The target is an oxidoreductase-like domain-containing protein from Pseudomonadota.

Target sequence: MLPSVKPSDPLTAPVRTLVDAEAAVAAIRGRLECAGLSLRPPPAPPTACCGRGCNGCVWEGYYSALGYWREDARRLLAGEG

Starting antibody Fv, numbered sequentially along each chain: VH: QVQLQESGPGLVKPSETLSLTCTVSGFSISDYHWHWVRQAPGKGLEWLGVIYSSGSTDYNTPFTSRLTISVDTSKNQFSLKLSSVTAADTAVYYCAREEYYGFDHWGQGTLVTVSS VL: EIVLTQSPDFQSVTPKEKVTITCRASQSVHNRLHWYQQKPDQSPKLLIKHASTLESGIPSRFSGSGSGTDFTLTINSLEAEDAATYYCQQDLGSSLTFGQGTKLEIK

In silico complex, binder last:
Amino acid sequence: MLPSVKPSDPLTAPVRTLVDAEAAVAAIRGRLECAGLSLRPPPAPPTACCGRGCNGCVWEGYYSALGYWREDARRLLAGEG
Amino acid sequence: QVQLQESGPGLVKPSETLSLTCTVSGFSISDYHWHWVRQAPGKGLEWLGVIYSSGSTDYNTPFTSRLTISVDTSKNQFSLKLSSVTAADTAVYYCAREEYYGFDHWGQGTLVTVSS
Amino acid sequence: EIVLTQSPDFQSVTPKEKVTITCRASQSVHNRLHWYQQKPDQSPKLLIKHASTLESGIPSRFSGSGSGTDFTLTINSLEAEDAATYYCQQDLGSSLTFGQGTKLEIK
């Protein structure tokens, strides 16, 4: 049976803000724990600018890495390893 | 400018503990994952282990009984202790940063020789 | 343990030519494969992450491709400064491994 794909699914819902990211991480870690699965910790959100001005470049890297981490979680929860 | 710098004794006697520290500047150590990698002379890269931003660790299987990686956030440093060393542990030891994928910053490396 | 096997171990290459280096994983690593360059007496330098994403500041002559078990690093129009040893590395799961390395020398 395919998992439910809703706007609020932590594995697939868009992550546009740090609040969204933190909520998704917490929900995914809870599902992994309930399933007895382990996964490397997610990327830490940046606490400083990239040193070239406070633009969005560091945050783009963070959200991209979080996307890869969520893909790993999805594969584990689906039993693909 | 971001720098990682390994420090510690360059010579360690067999059966003793190899102890190294990586000092991090330019970043908060709490924001990243931190790795130790070594390279025996003339050989390839060997991953030893990681301490995650959360404080948890993972070690390469051959080292699980001998390796400890720890962090001191007040000094912005992380450390490696490798017990019961032999000549096979002679290598250049690198510390490295991971933002989550790939090691994007590396220290310059420090040679540790295990010899009587 | 996932073993990464690189080919060739050594290659003597001519400037301006295209060079390919391969990395084969003993089991699928999806796209969790990265490439490093290490010049003599220097620390490794990240070139490519996630099989094909070029790291910031790396010349566009470097590219990566592949997924699953078979991966390729390509250097289009080789430069003299590209003489180095190249390593692939996987980080699927909690145990990371490197390939044995590929040394490139300039003819």
């Amino acid at each position: 049976m395919l998992p439910s794909v809703k706007p609020s699914d932590p594995l697939t819902a868009p992550v546009r803000t740090l609040v969204d990211a933190e909520a998704a991480v917490a929900a995914i870690r809870g599902r992994l724990e309930c399933a007895g699965l382990s996964l490397r910790p997610p990327p830490a959100p940046p606490t400083a600018c990239c040193g070239r001005g406070c633009n969005g470049c560091v945050w783009e890297g963070y959200y991209s890495a979080l996307g890869y981490w969520r893909e790993d979680a999805r594969r584990l929860l689906a039993g693909e390893g | 400018q971001v720098q990682l710098q390994e420090s510690g004794p360059g010579l360690v006697k067999p059966s003793e503990t190899l102890s190294l520290t990586c000092t991090v500047s330019g970043f908060s150590i709490s924001d990243y994952h931190w790795h130790w990698v070594r390279q025996a002379p003339g050989k390839g890269l060997e991953w030893l282990g990681v301490i995650y931003s959360s404080g948890s660790t993972d070690y390469n299987t051959p080292f699980t009984s001998r390796l400890t990686i720890s962090v001191d956030t007040s000094k912005n440093q992380f450390s490696l202790k490798l017990s019961s060393v032999t000549a096979a542990d002679t290598a250049v030891y690198y510390c490295a940063r991971e933002e989550y994928y790939g090691f994007d910053h590396w220290g310059q490396g420090t040679l540790v020789t295990v010899s009587s | 343990e996932i073993v990464l096997t690189q080919s060739p171990d050594f290659q003597s290459v001519t400037p301006k030519e295209k060079v390919t280096i391969t990395c084969r994983a003993s089991q699928s690593v999806h796209n969790r494969l990265h490439w490093y360059q290490q010049k003599p007496d220097q620390s490794p330098k990240l070139l490519i992450k996630h099989a094909s994403t070029l790291e910031s500041g790396i010349p566009s002559r470097f590219s990566g491709s592949g997924s699953g078990t078979d991966f390729t690093l390509t250097i289009n129009s080789l430069e003299a400064e590209d003489a180095a040893t190249y390593y692939c590395q996987q980080d699927l799961g909690s145990s990371l491994t490197f390939g044995q390395g590929t040394k490139l020398e300039i003819k």

All structures and outcomes here come from computed predictions of the interface, not from measurements.

The first step made the change Y52M in VH CDR-H2, where the tyrosine rested against the target's Arg40 and Pro41. The variant underperformed the starting design in silico and was dropped. It could not be placed reliably on the target, perhaps because a flexible methionine lacks the flat face that a ring offers to arginine and proline.

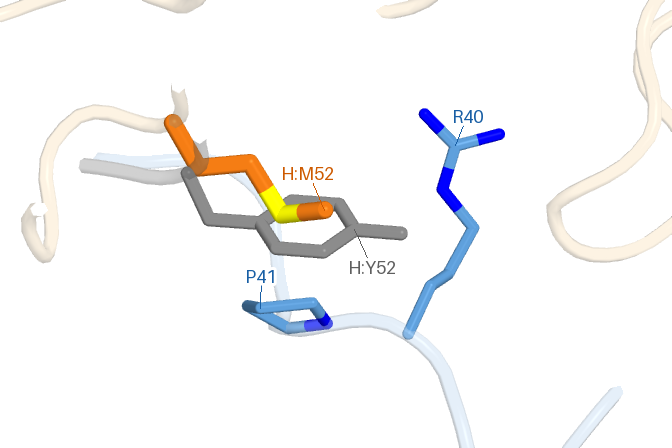
VH Y52M beside target Arg40 and Pro41, with the old side chain in gray, the new one in orange and target residues in blue. Each close-up shows one of several predicted models, with close polar atoms joined by dashes; some don't hold up in repeat predictions, and the text doesn't count them.

Step 2, VH Y101F, removed the hydroxyl from a CDR-H3 tyrosine that lay against Ala65 and Tyr68 on a target helix. By the score, it was inferior to the start. No dependable binding mode emerged even though the ring remained, which suggests that the polar tip mattered.

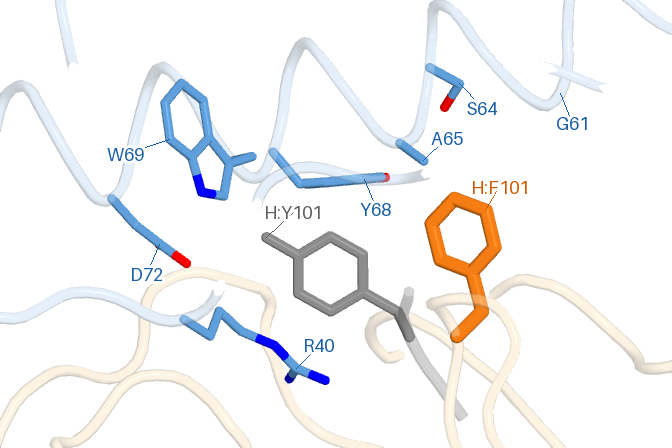
VH Y101F with target residues including Arg40, Ala65, Tyr68 and Trp69.

Step 3 introduced VH S54D in CDR-H2, at a serine that only grazed target Pro41. It outperformed the start in silico and became the best design so far. The aspartate made fuller contact with Pro41. Its negative charge may also have suited an arginine-bearing part of the target, although it formed no salt bridge in the model.

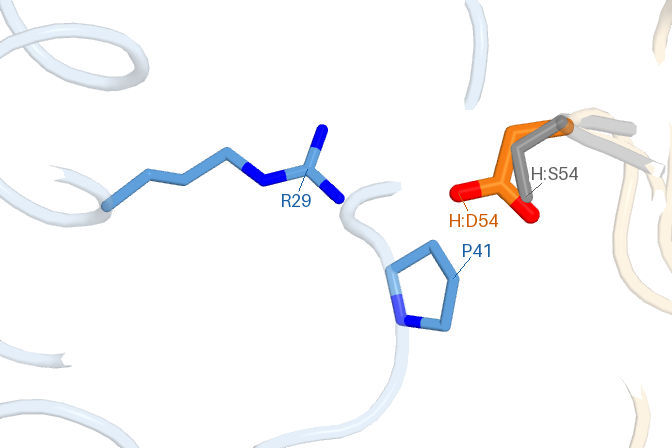
VH S54D with target Arg29 and Pro41.

With VH Asp54 carried forward, step 4 tried VH Y52R, replacing the ring that met target Arg40 and Pro41. The result was far inferior by the score, and its placement was uncertain. Losing the ring while bringing a positive charge toward Arg40 probably made this doubly costly.

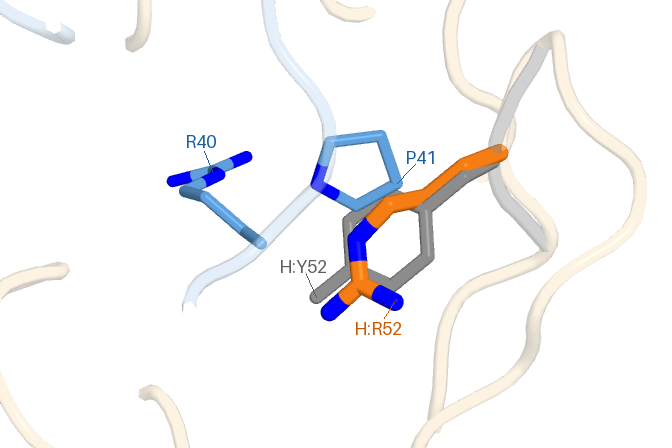
VH Y52R laid onto the earlier design's pose, with target Arg40 and Pro41.

Step 5 made VL H30Y in CDR-L1, where the histidine leaned on target Arg75. This underperformed the best design so far by a wide margin in silico. The tyrosine kept that contact and reached target Glu80 and Gly81, hydrogen bonding to their backbone. Meanwhile, VL Arg32 lost its packing against target Tyr68, though it also escaped the like charge of Arg75. New contacts with the target's chain end may have been a poor trade for one on the helix.

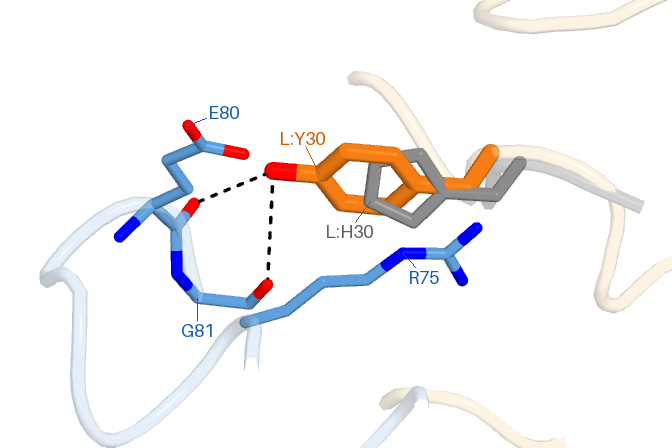
VL H30Y with target Arg75, Glu80 and Gly81.

In step 6, VH Y52Q put a neutral amide in place of the ring against target Arg40 and Pro41. It was far inferior by the score. No convincing complex was predicted, and since glutamine carries no charge, the missing ring seemed the likelier common problem at this position.

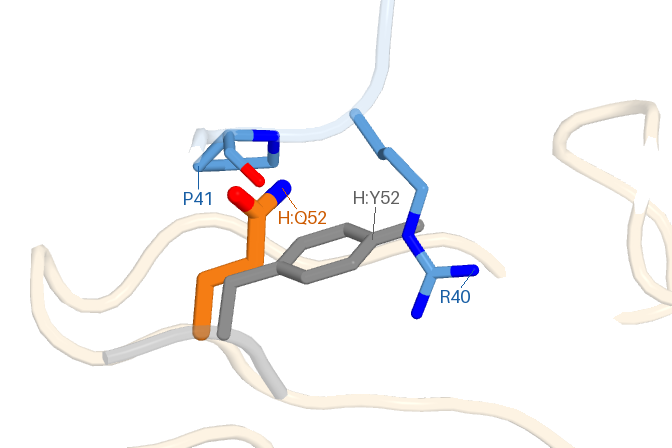
VH Y52Q overlaid on the earlier design's pose, with target Arg40 and Pro41.

Step 7 was VH Y101K, at a tyrosine that now contacted target Arg40 and Tyr68. The variant was about level with the best design so far and was not kept. Lysine still lay along Tyr68 and hydrogen bonded to the backbone of target Gly61. Elsewhere, VH Tyr100 gained hydrogen bonds to the backbone of target Arg40 and Pro41, and VH Asp31 reached target Pro46. Taken with Y101F, this suggests that a hydrogen bond donor mattered more here than an aromatic ring.

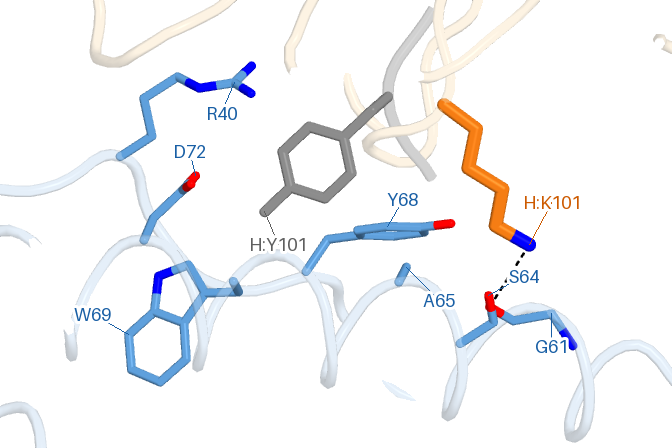
VH Y101K with target residues including Arg40, Gly61 and Tyr68.

Step 8, VH D31T, replaced a CDR-H1 aspartate that touched and hydrogen bonded to target Thr47. The score hardly moved, and the aspartate stayed. Threonine only brushed target Ala44, Pro45 and Thr47, while VH Tyr100 gained a hydrogen bond to the backbone of Ala44. Either the Thr47 bond was worth little or the new one made up for it.

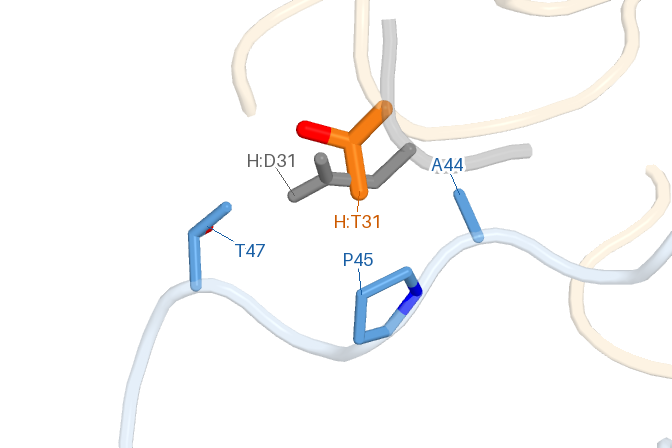
VH D31T with target Ala44, Pro45 and Thr47.

Step 9 made VH E98W in CDR-H3, where the glutamate formed a salt bridge with target Arg40. It underperformed heavily in silico. The Fv found no reliable position, plausibly because tryptophan both removed the charge pairing and added considerable bulk.

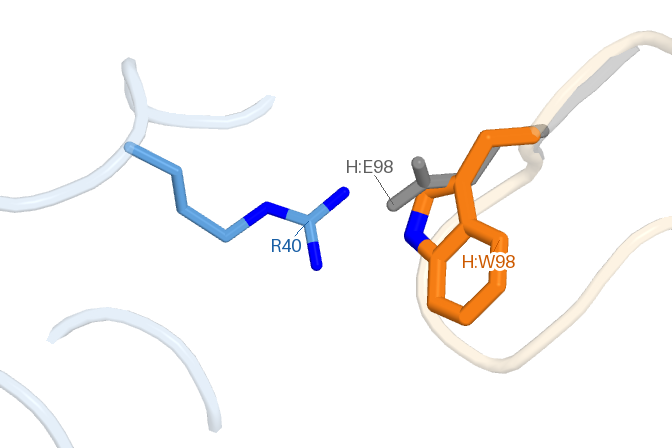
VH E98W laid onto the earlier design's pose, with target Arg40.

In step 10, VL L92V shortened a CDR-L3 leucine that had only a glancing contact with target Asp72. The two versions were comparable by the score, and leucine was retained. Valine made no consistent contact with the target, so there was apparently little to lose here at this stage.

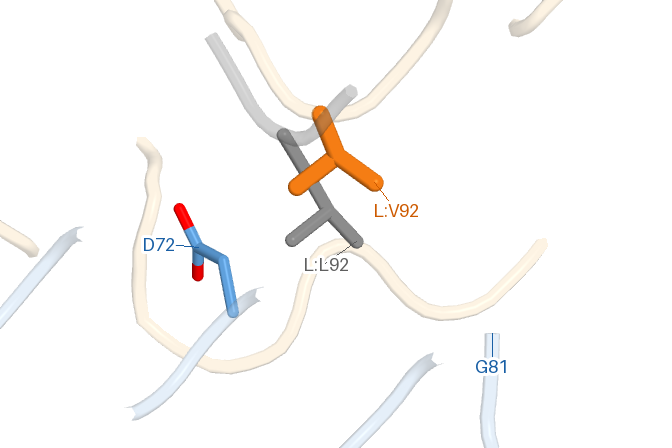
VL L92V with target Asp72 and Gly81.

Step 11, VH Y52F, took the hydroxyl off the tyrosine facing target Arg40 and Pro41. In silico it roughly matched the best design so far, without replacing it. Phenylalanine preserved both contacts, and VH Asp31 picked up target Pro46. Set against methionine, arginine and glutamine, this pointed to the ring as the useful part of VH Tyr52.

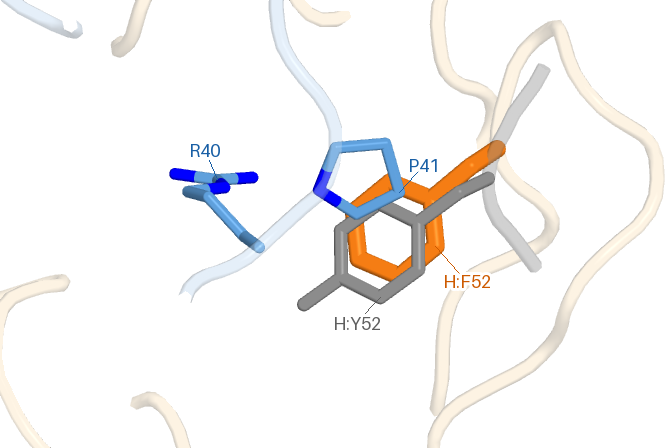
VH Y52F with target Arg40 and Pro41.

Step 12 tried VH S53G, at a CDR-H2 serine that skimmed target Pro42 and Ala44. The variant was inferior by the score. Glycine held no lasting contact with the target, but so small a loss hardly explains the result. Greater flexibility between VH Tyr52 and Asp54 is one possibility.

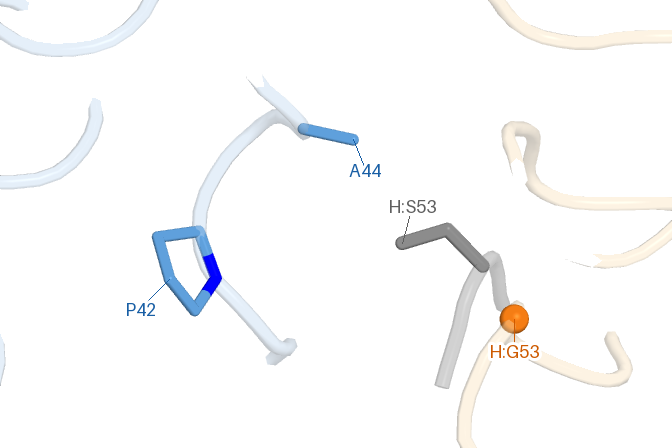
VH S53G with target Pro42 and Ala44.

Step 13, VL G93L, added a side chain in CDR-L3 where glycine had only just reached target Arg40. It was superior by the score and was carried forward alongside VH Asp54. The leucine settled against Asp72 and Leu76 on the target helix, and the Fv shifted. VH Tyr100 gained a hydrogen bond to the backbone of target Ala44, while VH Asp31 stopped packing against target Thr47. The new nonpolar contact likely helped, though the shift may have contributed too.

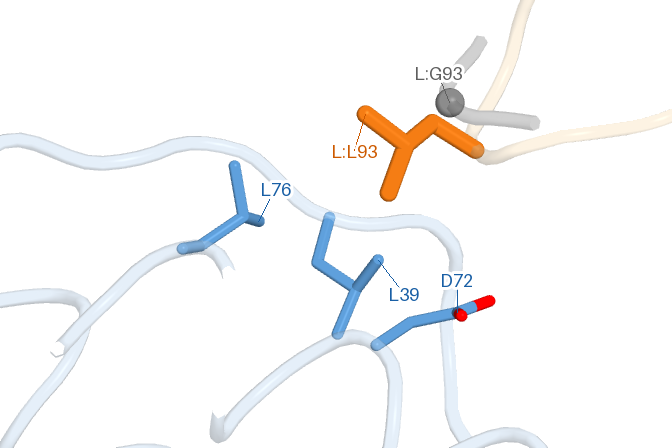
VL G93L with target Leu39, Asp72 and Leu76.

Step 14, VH E98R, reversed the charge of the glutamate paired with target Arg40. It greatly underperformed the best design so far in silico. No trustworthy arrangement was found, consistent with an attraction turning into a repulsion. As with tryptophan, a larger side chain had displaced the acid.

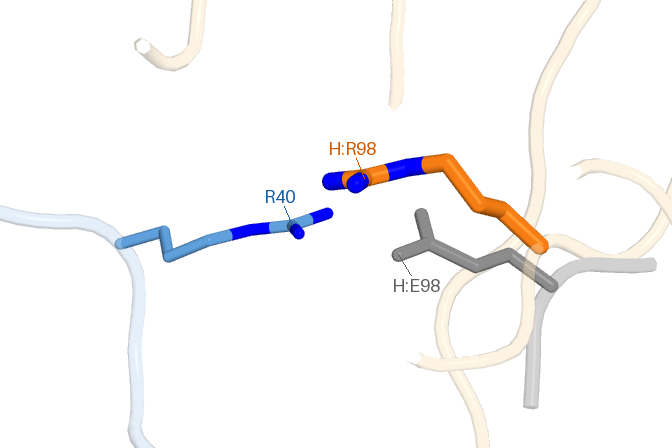
VH E98R overlaid on the earlier design's pose, with target Arg40.

Step 15 made VH Y100L in CDR-H3. The tyrosine spanned a target loop and helix, touching Pro43, Gly61, Tyr62 and Ala65 and hydrogen bonding to the backbone of Ala44. By the score, the change was far inferior. Leucine kept only Gly61 and Ala65, and the Fv moved. VH Tyr52 lost target Arg40, VH Asp54 lost target Pro41, and VL Leu93 lost target Asp72, which gained contacts with VL His30 and Arg32 instead. The tyrosine's reach probably held the wider interface in register.

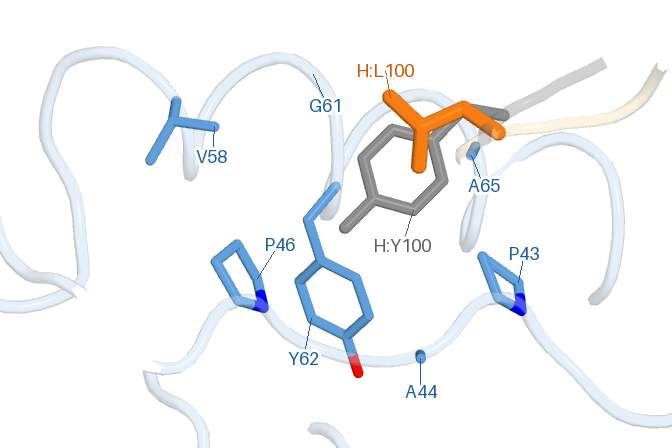
VH Y100L with target residues including Pro43, Ala44, Gly61, Tyr62 and Ala65.

In step 16, VL L93I swapped the leucine on target Asp72 and Leu76 for its isomer. This underperformed in silico. Isoleucine had no stable contact with the target, and a regained salt bridge between VL Asp91 and target Arg40 did not compensate. Branching next to the backbone may have kept the side chain from reaching the helix.

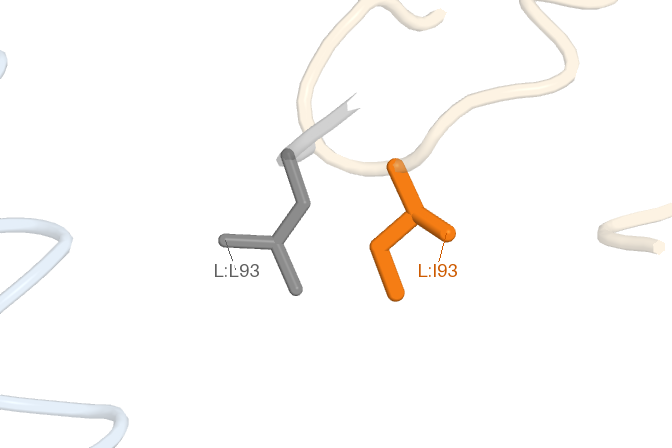
VL L93I, with the old binder laid onto the new pose and no target residue near enough to draw.

Step 17 was VL N31K, at a CDR-L1 asparagine in marginal contact with target Tyr68. It outperformed the best design so far in silico and was kept. The lysine likewise only grazed Tyr68, while VL Leu92 came to rest against target Arg75. The lysine's own contacts do not explain the gain, which may have been indirect.

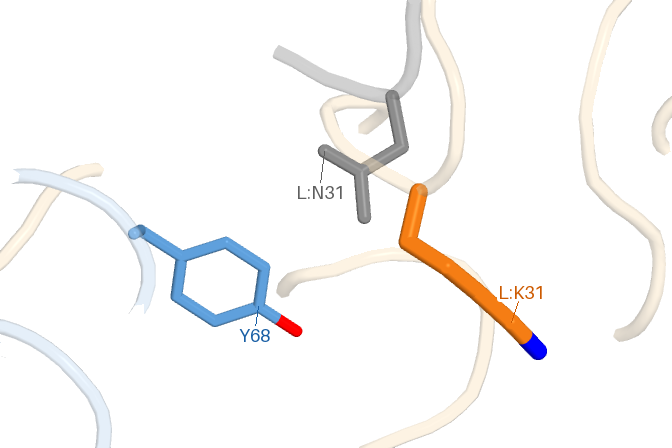
VL N31K with target Tyr68.

The best design overall combined VH S54D with VL N31K+G93L. It was far superior to the start by the score, and its interface was predicted with confidence.

Final design: VH: QVQLQESGPGLVKPSETLSLTCTVSGFSISDYHWHWVRQAPGKGLEWLGVIYSDGSTDYNTPFTSRLTISVDTSKNQFSLKLSSVTAADTAVYYCAREEYYGFDHWGQGTLVTVSS VL: EIVLTQSPDFQSVTPKEKVTITCRASQSVHKRLHWYQQKPDQSPKLLIKHASTLESGIPSRFSGSGSGTDFTLTINSLEAEDAATYYCQQDLLSSLTFGQGTKLEIK

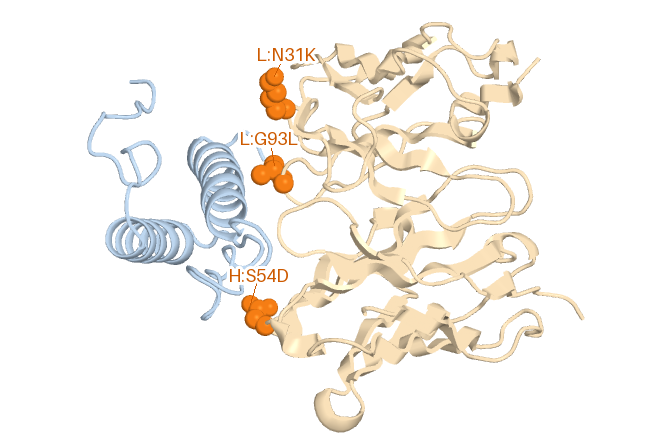
The whole final complex, with the target in pale blue, the binder in pale orange and side chains that differ from the start as orange spheres.

The predictions favored a binder that held both the target loop from Arg40 to Ala44 and the helical face from Gly61 to Leu76. On the loop, they favored an acid at VH 98 to pair with target Arg40, which also hydrogen bonded to VH His33 in the final model. VH 52 called for an aromatic ring, either tyrosine or phenylalanine, with serine preferred at VH 53 and aspartate at VH 54. VH Tyr100 joined loop to helix and appeared to need its full reach.

Along the helix, the predictions favored a long side chain with a hydrogen bond donor at VH 101, and leucine at VL 93 against target Asp72 and Leu76. VL His30 and Leu92 covered target Arg75, and lysine was preferred at VL 31 for unclear reasons. VL Arg32 paired with target Asp72 and, with VL His50, lay against target Tyr68, though neither was varied. VH 31 and VL 92 each tolerated the one substitution tried.

The changes to avoid, on these predictions, were nonaromatic residues at VH 52, glycine at VH 53, bulky or positive residues at VH 98, leucine at VH 100, phenylalanine at VH 101 and isoleucine at VL 93. Tyrosine at VL 30 was also strongly disfavored, even though it reached more of the target.